The target is an XRE family transcriptional regulator, or possibly one domain of it. The site is largely helical, with a loop bearing an exposed tryptophan, and the binder is an antibody Fv.

Target sequence: MSGEESTRLARALIEFREAEGISERELARRTWLSEATIRTFERDRGDLPTPTVARSFEEVLGWAPGSIKTAPSEAMGREASADSPMDLE

Starting design: VH: EVQLQQSGTVLARPGTSVKMSCKASGYTFTFYIAHWVKQRPGQGLEWIGSIYPFSGETNYKQKFKGKAKLTAVTSASTAYMEVNSLTNEDSAVYYCTRIDQSRGIDYWGQGTLVTVSA VL: DIQMTQTTSSLSASLGDRVTIGCRASQDFDDHYNWYQQKPDGAVRLLIYYVDELESGVPSRFSGSGSGTHFSLTISNLEQEDIGTYFCHQMDPDSSTFGSGTKLEIK

Here is the predicted structure of the unmutated complex.
Amino acid sequence: MSGEESTRLARALIEFREAEGISERELARRTWLSEATIRTFERDRGDLPTPTVARSFEEVLGWAPGSIKTAPSEAMGREASADSPMDLE
Amino acid sequence: EVQLQQSGTVLARPGTSVKMSCKASGYTFTFYIAHWVKQRPGQGLEWIGSIYPFSGETNYKQKFKGKAKLTAVTSASTAYMEVNSLTNEDSAVYYCTRIDQSRGIDYWGQGTLVTVSA
Amino acid sequence: DIQMTQTTSSLSASLGDRVTIGCRASQDFDDHYNWYQQKPDGAVRLLIYYVDELESGVPSRFSGSGSGTHFSLTISNLEQEDIGTYFCHQMDPDSSTFGSGTKLEIK
């Protein structure tokens, strides 16, 4: 998968923590994720988060859903997604 | 005001299926993961699974894989759960919930009572 | 398998008492532990998140403490409205585990 996308996420998380003056533990607290998970994405091993992990990061960063590229966990229940322009309703 | 309005009581026969709904209002439905929780009479709370309406991603507790199916219709701000092959063990109150990514489950629906009897 | 253990299944106390309900996690989840109250009519609400953070609108007589795998909920100055069942809870974005619950009754 693209290392550019995983690098972009890692940089964003580190820059956010440094700008806020917070630890990895505090970021873990704010995202409802483990410290190990925070380190995994900050160390940039080339992996992309699942959509739900990405949502935790997007929320803390103040980013819209879909801003972070994701990898599916186990892709089921596709009907949950909107499939028309009416998503704007 | 955040609300999760669940569908009404179901009386069902063994071997059939039930599909229940959870209509969200007061927030942007696609921004929040939803969890479904089962409670049998006199028992505690048991997690069934989750759905993220934005992506359609679902996750299930192992015992509910193939038993429960979670879906969402984003244009209607409504999550659904279908439980198939009903037995007496499926008689329970089923809750839908909203997940805040910093606080956990912050809102609960009122529950849907399902009673399975011959 | 993740387990959340509440060793006390029921507890009776008098109005005005201070009560403490314990919970133990089968492994350390970085303090991602919540407490929920279920009223006798079935309504459930969040009381405490992240071990000791009080949810908005919850009376200050509720408090949480602990770390690692051992934590507790304390109710000071018990009131009639505090009757219900209290569940400890752990989750991550994709899964959730509840304790078995502690039913609180007033003598």

Residues are numbered sequentially along each chain, not by an antibody scheme. At the start, the light chain lies along the target from Arg25 to Glu35, including the loop residue Trp32, while the heavy chain mainly covers the target from Pro51 to Gly66. All structures and binding changes here come from computer prediction, not from the lab. Each variant is compared with the parent, the best design up to that point.

## Glutamine in CDR-L1

Problem: With glutamine in place of light-chain His32, is predicted binding stronger or weaker?

Solution: Weaker. Histidine packs against target Arg29 and Trp32 and hydrogen-bonds to the Leu33 backbone. Glutamine, in a shifted pose, bonds to the target's Ala28 backbone instead and keeps only the Trp32 packing. A flat ring probably fills this space better than a flexible amide.

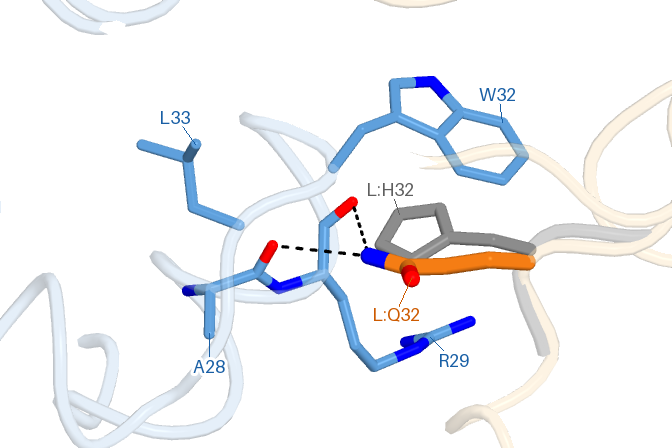
Glutamine (orange) in place of light-chain His32 (gray), with target Ala28, Arg29, Trp32 and Leu33 (blue), the parent laid onto the new pose. Dashes in these pictures mark polar contacts in a single prediction; the text goes by what most predictions agree on, which may be fewer bonds.

## Arginine in CDR-H3

Problem: In which direction does arginine in place of heavy-chain Asp100 push predicted binding?

Solution: Downward. Aspartate sits near the like-charged target Glu59, and arginine turns that into a salt bridge. However, heavy-chain Glu57 loses its hydrogen bond to target Ser73, and the light chain loses contacts with target Arg29 and Glu35. These losses may outweigh the local gain.

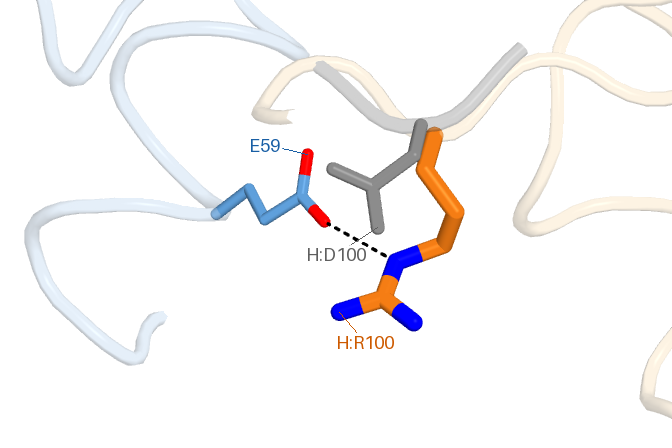
Arginine in place of heavy-chain Asp100, with target Glu59.

## Phenylalanine in CDR-L3

Problem: Briefly, what does phenylalanine in place of light-chain Met91 do to modelled binding?

Solution: It impairs it. Both side chains pack against target Trp32, but the pose moves and position 91 loses its backbone hydrogen bond to that residue. Light-chain Asp30 also ends up near the like-charged target Glu35. A rigid ring may fit less easily here than pliable methionine.

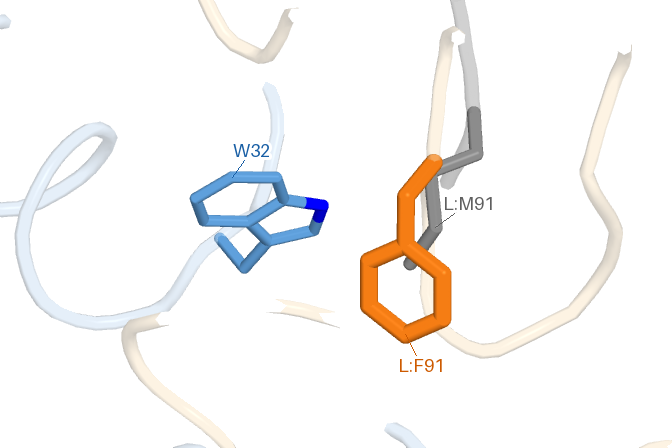
Phenylalanine in place of light-chain Met91, with target Trp32.

## Glycine in CDR-H2

Problem: Is a variant with glycine in place of heavy-chain Phe54 worth synthesizing for tighter binding?

Solution: No, it is predicted to bind far worse. Phenylalanine rests on target Pro65 and Gly66, which offer a ring a shallow surface to cover. Glycine has no side chain to do this, and the variant cannot be placed reliably on the target.

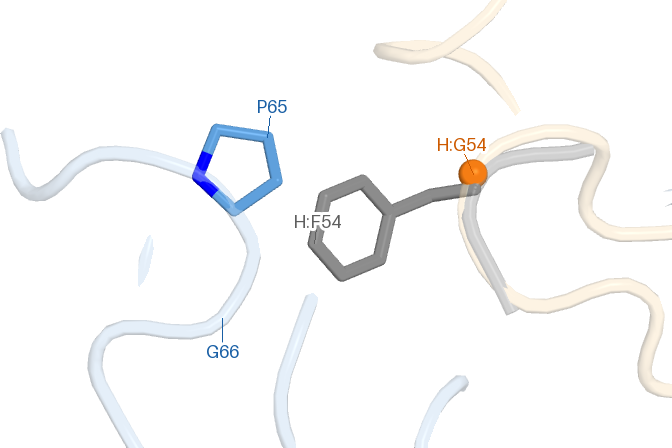
Glycine in place of heavy-chain Phe54, laid onto the parent's pose, with target Pro65 and Gly66.

## Phenylalanine in CDR-H3

Problem: Is binding expected to be stronger or weaker with phenylalanine in place of heavy-chain Ile99?

Solution: Stronger. Isoleucine makes no lasting contact with the target, whereas phenylalanine reaches target Trp32. Nearby hydrogen bonds rearrange: the heavy-chain Gln101 backbone gains one to Trp32, while light-chain Met91 loses its own. Added packing around the tryptophan plausibly contributes to the gain. This variant becomes the parent.

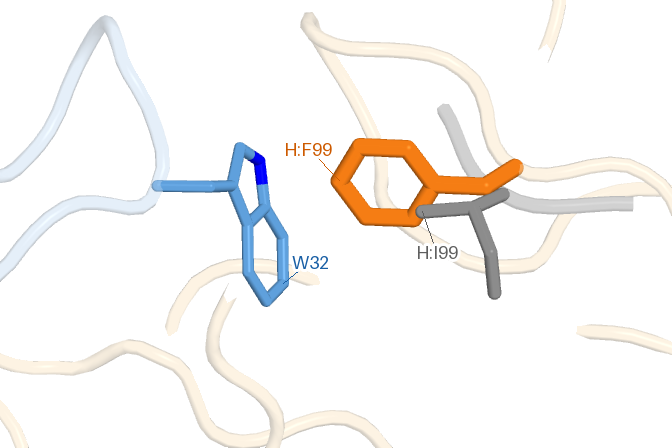
Phenylalanine in place of heavy-chain Ile99, with target Trp32.

## Glutamate in CDR-H2

Problem: Which way does glutamate in place of heavy-chain Phe54 move computed binding?

Solution: Sharply downward. As with glycine, no trustworthy pose emerges. Target Pro65 and Gly66 offer no charge to pair with a carboxylate, and the two variants together suggest that the ring's nonpolar packing anchors this edge of the interface.

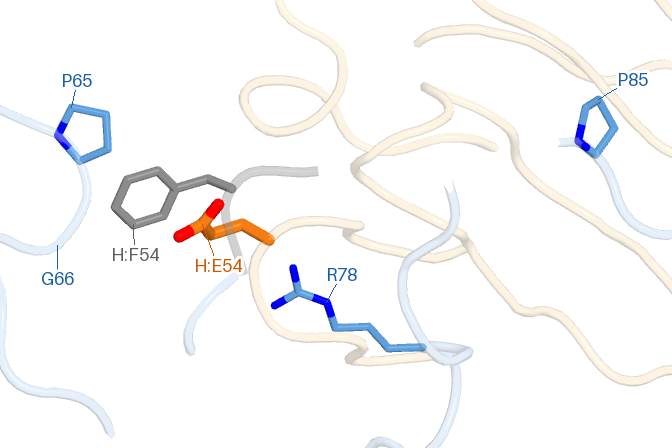
Glutamate in place of heavy-chain Phe54, with target Pro65, Gly66, Arg78 and Pro85.

## Tryptophan in CDR-L3

Problem: In short, how does tryptophan in place of light-chain Asp92 affect predicted binding?

Solution: It improves it. Aspartate only grazes target Trp32, while tryptophan lies against Trp32, Leu33 and Ser34. The pose adjusts, and light-chain Pro93 also comes to rest on target Trp32. A broad ring likely suits this largely nonpolar loop better than a small acid. The change is carried forward alongside heavy-chain Phe99.

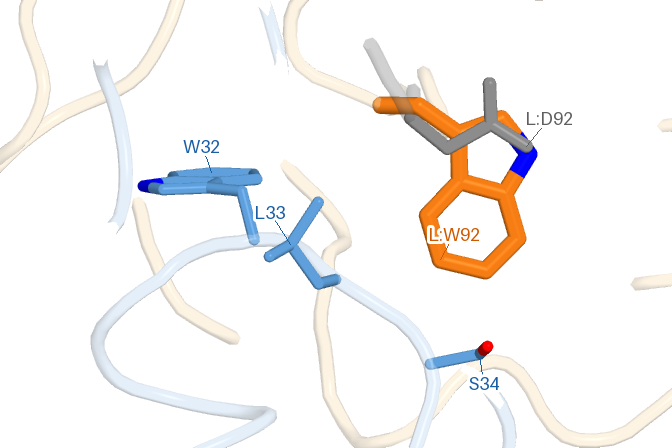
Tryptophan in place of light-chain Asp92, with target Trp32, Leu33 and Ser34.

## Phenylalanine in CDR-H2

Problem: If tighter binding is the goal, is phenylalanine in place of heavy-chain Tyr52 worth making?

Solution: No, the prediction is that it binds worse. Either ring packs against target Pro51 and Arg55, but without the hydroxyl the pose shifts and heavy-chain Gln101 loses its hydrogen bond to target Ser56. The local contacts do not reveal why the hydroxyl matters.

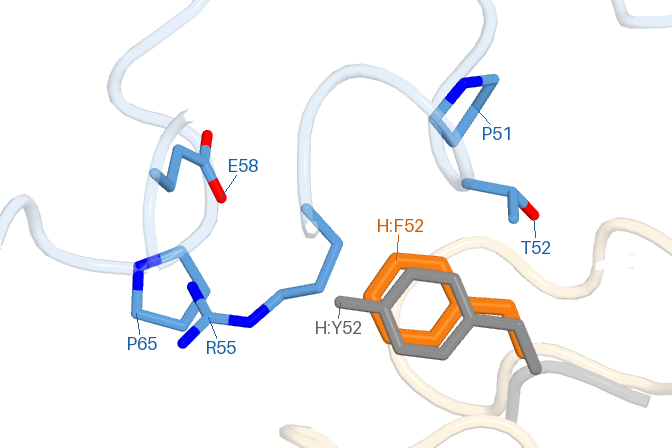
Phenylalanine in place of heavy-chain Tyr52, with target Pro51, Thr52 and Arg55.

## Tyrosine in CDR-L3

Problem: Which word fits modelled binding with tyrosine in place of light-chain Met91, stronger or weaker?

Solution: Weaker, by a wide margin. Tyrosine still touches target Trp32, but heavy-chain Gln101 loses its backbone hydrogen bond to that residue, and packing against target Arg29 and Thr52 is lost elsewhere. Together with the phenylalanine result, this suggests that a ring here disturbs the surrounding fit.

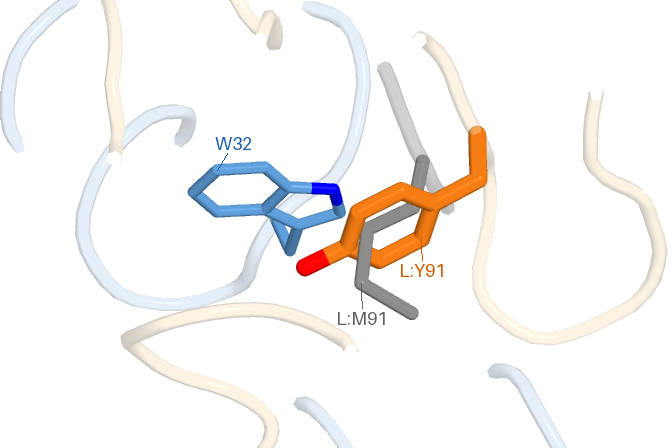
Tyrosine in place of light-chain Met91, with target Trp32.

## Aspartate in CDR-H2

Problem: Where does aspartate in place of heavy-chain Gly56 push predicted binding?

Solution: Nowhere; it stays about level. Neither residue holds a contact with the target. As the pose shifts, hydrogen bonds rearrange and light-chain Asp30 loses a salt bridge to target Arg25, with little net effect. The parent keeps glycine.

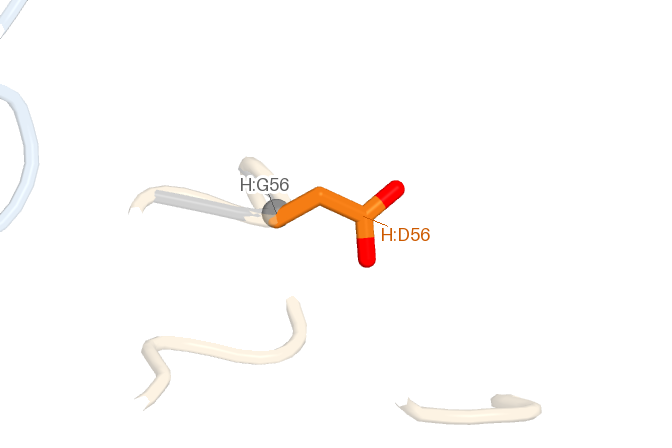
Aspartate in place of heavy-chain Gly56, the parent laid onto the new pose, with no target residue near enough to draw.

## Tryptophan in CDR-H2

Problem: Briefly, what is the expected effect on binding of tryptophan in place of heavy-chain Tyr52?

Solution: It impairs it greatly. Tryptophan keeps the packing against target Pro51 and Arg55 and adds Pro65. Yet the pose moves, heavy-chain Ser55 leaves target Pro51, and light-chain Asp30 loses its salt bridge to target Arg25. Since phenylalanine also falls short, the site seems to favor tyrosine's particular shape and polarity.

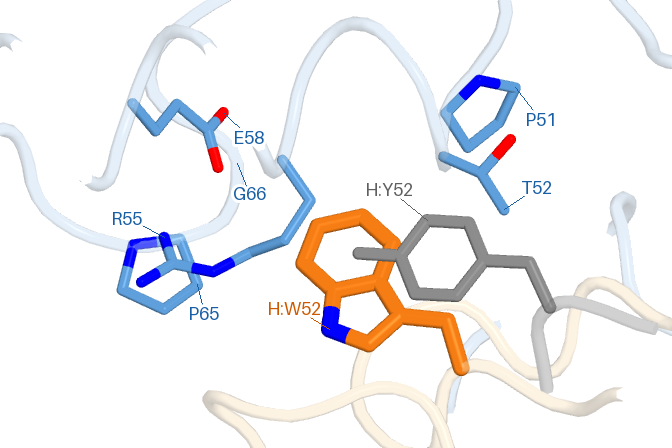
Tryptophan in place of heavy-chain Tyr52, with target Pro51, Arg55 and Pro65.

## Tyrosine in CDR-H2

Problem: Would tyrosine in place of heavy-chain Thr58 be worth synthesizing to tighten binding?

Solution: Probably not; predicted binding looks unchanged. Threonine brushes target Glu74, and tyrosine, in a shifted pose, merely brushes Arg78 and Glu79. The position appears too peripheral for a ring to help, and threonine stays.

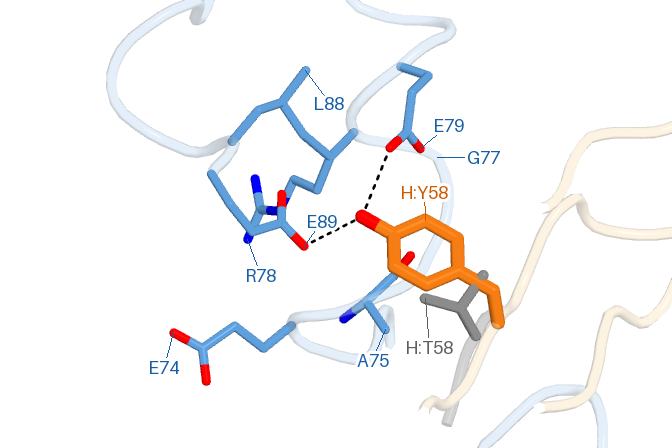
Tyrosine in place of heavy-chain Thr58, with target Glu74, Arg78 and Glu79.

## Methionine in CDR-H3

Problem: Is computed binding stronger or weaker with methionine in place of heavy-chain Phe99?

Solution: Neither; it is about equal. Methionine packs against target Trp32 as phenylalanine does, though the pose and the backbone hydrogen bonds around that residue change. An aromatic ring is apparently not required here. The parent retains phenylalanine.

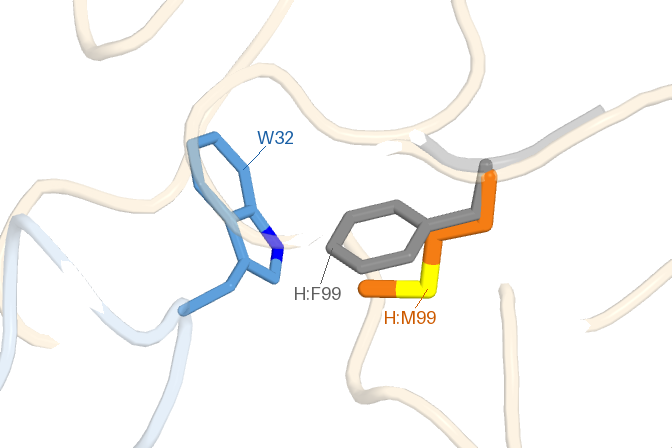
Methionine in place of heavy-chain Phe99, with target Trp32.

## Tyrosine at light-chain position 93

Problem: In which direction does tyrosine in place of light-chain Pro93 send modelled binding?

Solution: Steeply downward. Proline packs against target Trp32 and Leu33. Tyrosine forms a backbone-to-backbone hydrogen bond with Trp32 and packs against Leu33 and Thr52, while the pose shifts and light-chain Asp94 leaves target Thr52. The contacts alone do not explain so large a drop, though the ring may be too bulky.

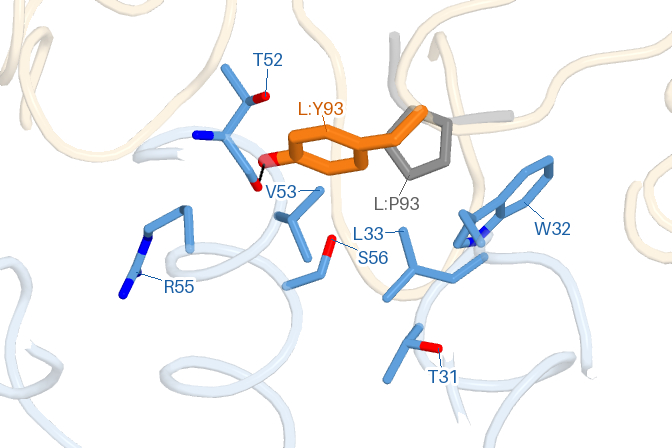
Tyrosine in place of light-chain Pro93, with target Trp32, Leu33 and Thr52.

## Glutamine in CDR-H2

Problem: What does glutamine in place of heavy-chain Asn59 do to predicted binding?

Solution: Essentially nothing. Asparagine only skims target Thr52, and glutamine has no persistent contact. Heavy-chain Glu57 loses contacts with target Thr52, while light-chain Met91 regains its backbone bond to target Trp32, perhaps compensating. The change is not kept.

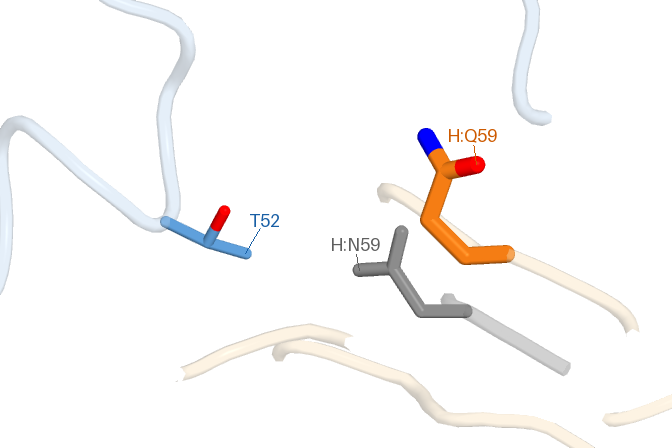
Glutamine in place of heavy-chain Asn59, with target Thr52.

## Leucine in CDR-H3

Problem: Is leucine in place of heavy-chain Phe99 worth making for a tighter binder?

Solution: Probably not; binding is predicted to be much the same. The pose shifts, and leucine does not keep phenylalanine's contact with target Trp32. That contact therefore seems not to be the whole reason for phenylalanine's earlier advantage over isoleucine. Phenylalanine stays.

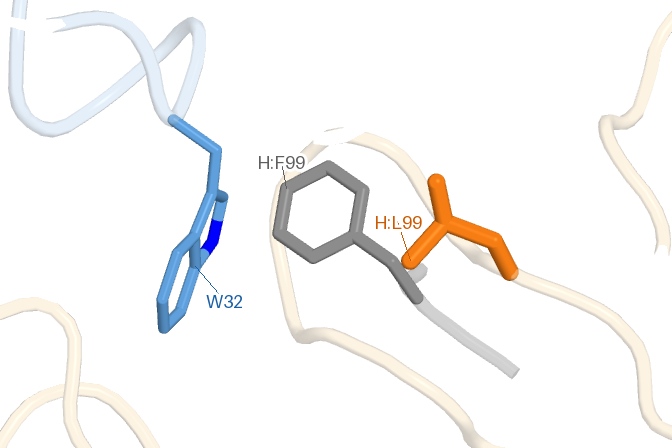
Leucine in place of heavy-chain Phe99, with target Trp32.

## Valine in CDR-L3

Problem: With valine in place of light-chain Pro93, is expected binding stronger or weaker?

Solution: Stronger. Valine gives up proline's packing against target Trp32 and Leu33 for packing against Thr52. It also has the backbone NH that proline lacks, and it forms a backbone-to-backbone hydrogen bond with target Trp32. In the shifted pose, light-chain Asp30 gains packing against target Arg25 and Glu35. Tyrosine makes the same backbone bond, so valine's compact size probably explains the difference. The change is kept.

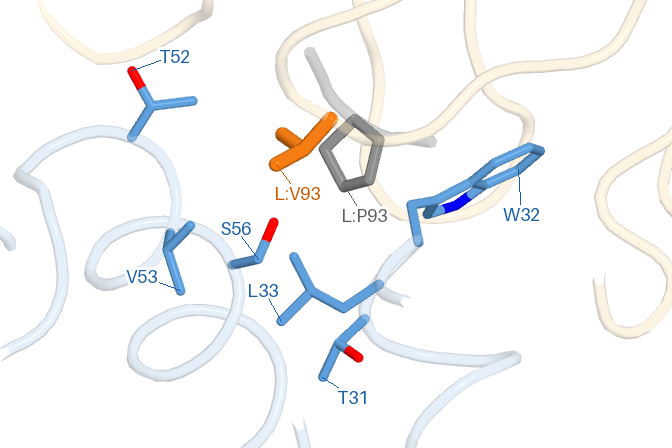
Valine in place of light-chain Pro93, with target Trp32, Leu33 and Thr52.

## What this target wants

The best design carries phenylalanine in place of heavy-chain Ile99, tryptophan in place of light-chain Asp92 and valine in place of light-chain Pro93. It is predicted to bind far better than the starting design, and its interface is modelled with confidence.

Final design: VH: EVQLQQSGTVLARPGTSVKMSCKASGYTFTFYIAHWVKQRPGQGLEWIGSIYPFSGETNYKQKFKGKAKLTAVTSASTAYMEVNSLTNEDSAVYYCTRFDQSRGIDYWGQGTLVTVSA VL: DIQMTQTTSSLSASLGDRVTIGCRASQDFDDHYNWYQQKPDGAVRLLIYYVDELESGVPSRFSGSGSGTHFSLTISNLEQEDIGTYFCHQMWVDSSTFGSGTKLEIK

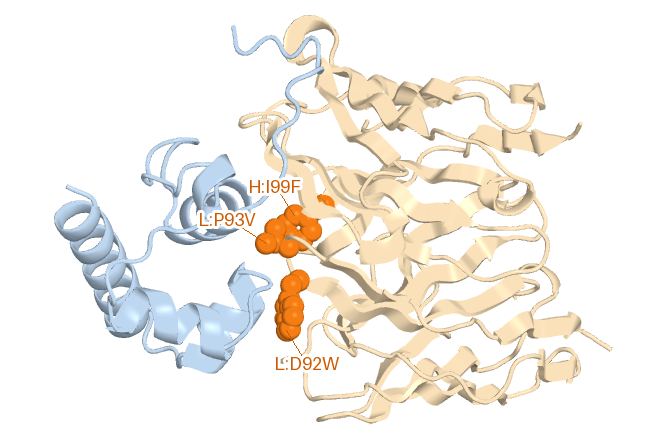
The whole final complex, with the target in pale blue, the binder in pale orange and the side chains that differ from the start as orange spheres.

The predictions favor a close, largely nonpolar enclosure of target Trp32. On the light chain, that means histidine at 32, flexible methionine at 91, a broad ring at 92 and compact valine at 93. Heavy-chain 99 accepts phenylalanine, methionine or leucine about equally.

Across the site, they favor heavy-chain Tyr52 against target Pro51 and Arg55, and heavy-chain Phe54 over target Pro65 and Gly66. Light-chain Asp28, Asp30 and Asp31 pair with target Arg25, and heavy-chain Glu57 and Gln101 hydrogen-bond to target Thr52 and Ser56 respectively, although no variant tests these residues directly.

The predictions argue against aromatic rings at light-chain 91, tyrosine at light-chain 93, other rings at heavy-chain 52, removing the ring at heavy-chain 54, and arginine at heavy-chain 100 despite its salt bridge. The changes tried at heavy-chain 56, 58 and 59 make little difference.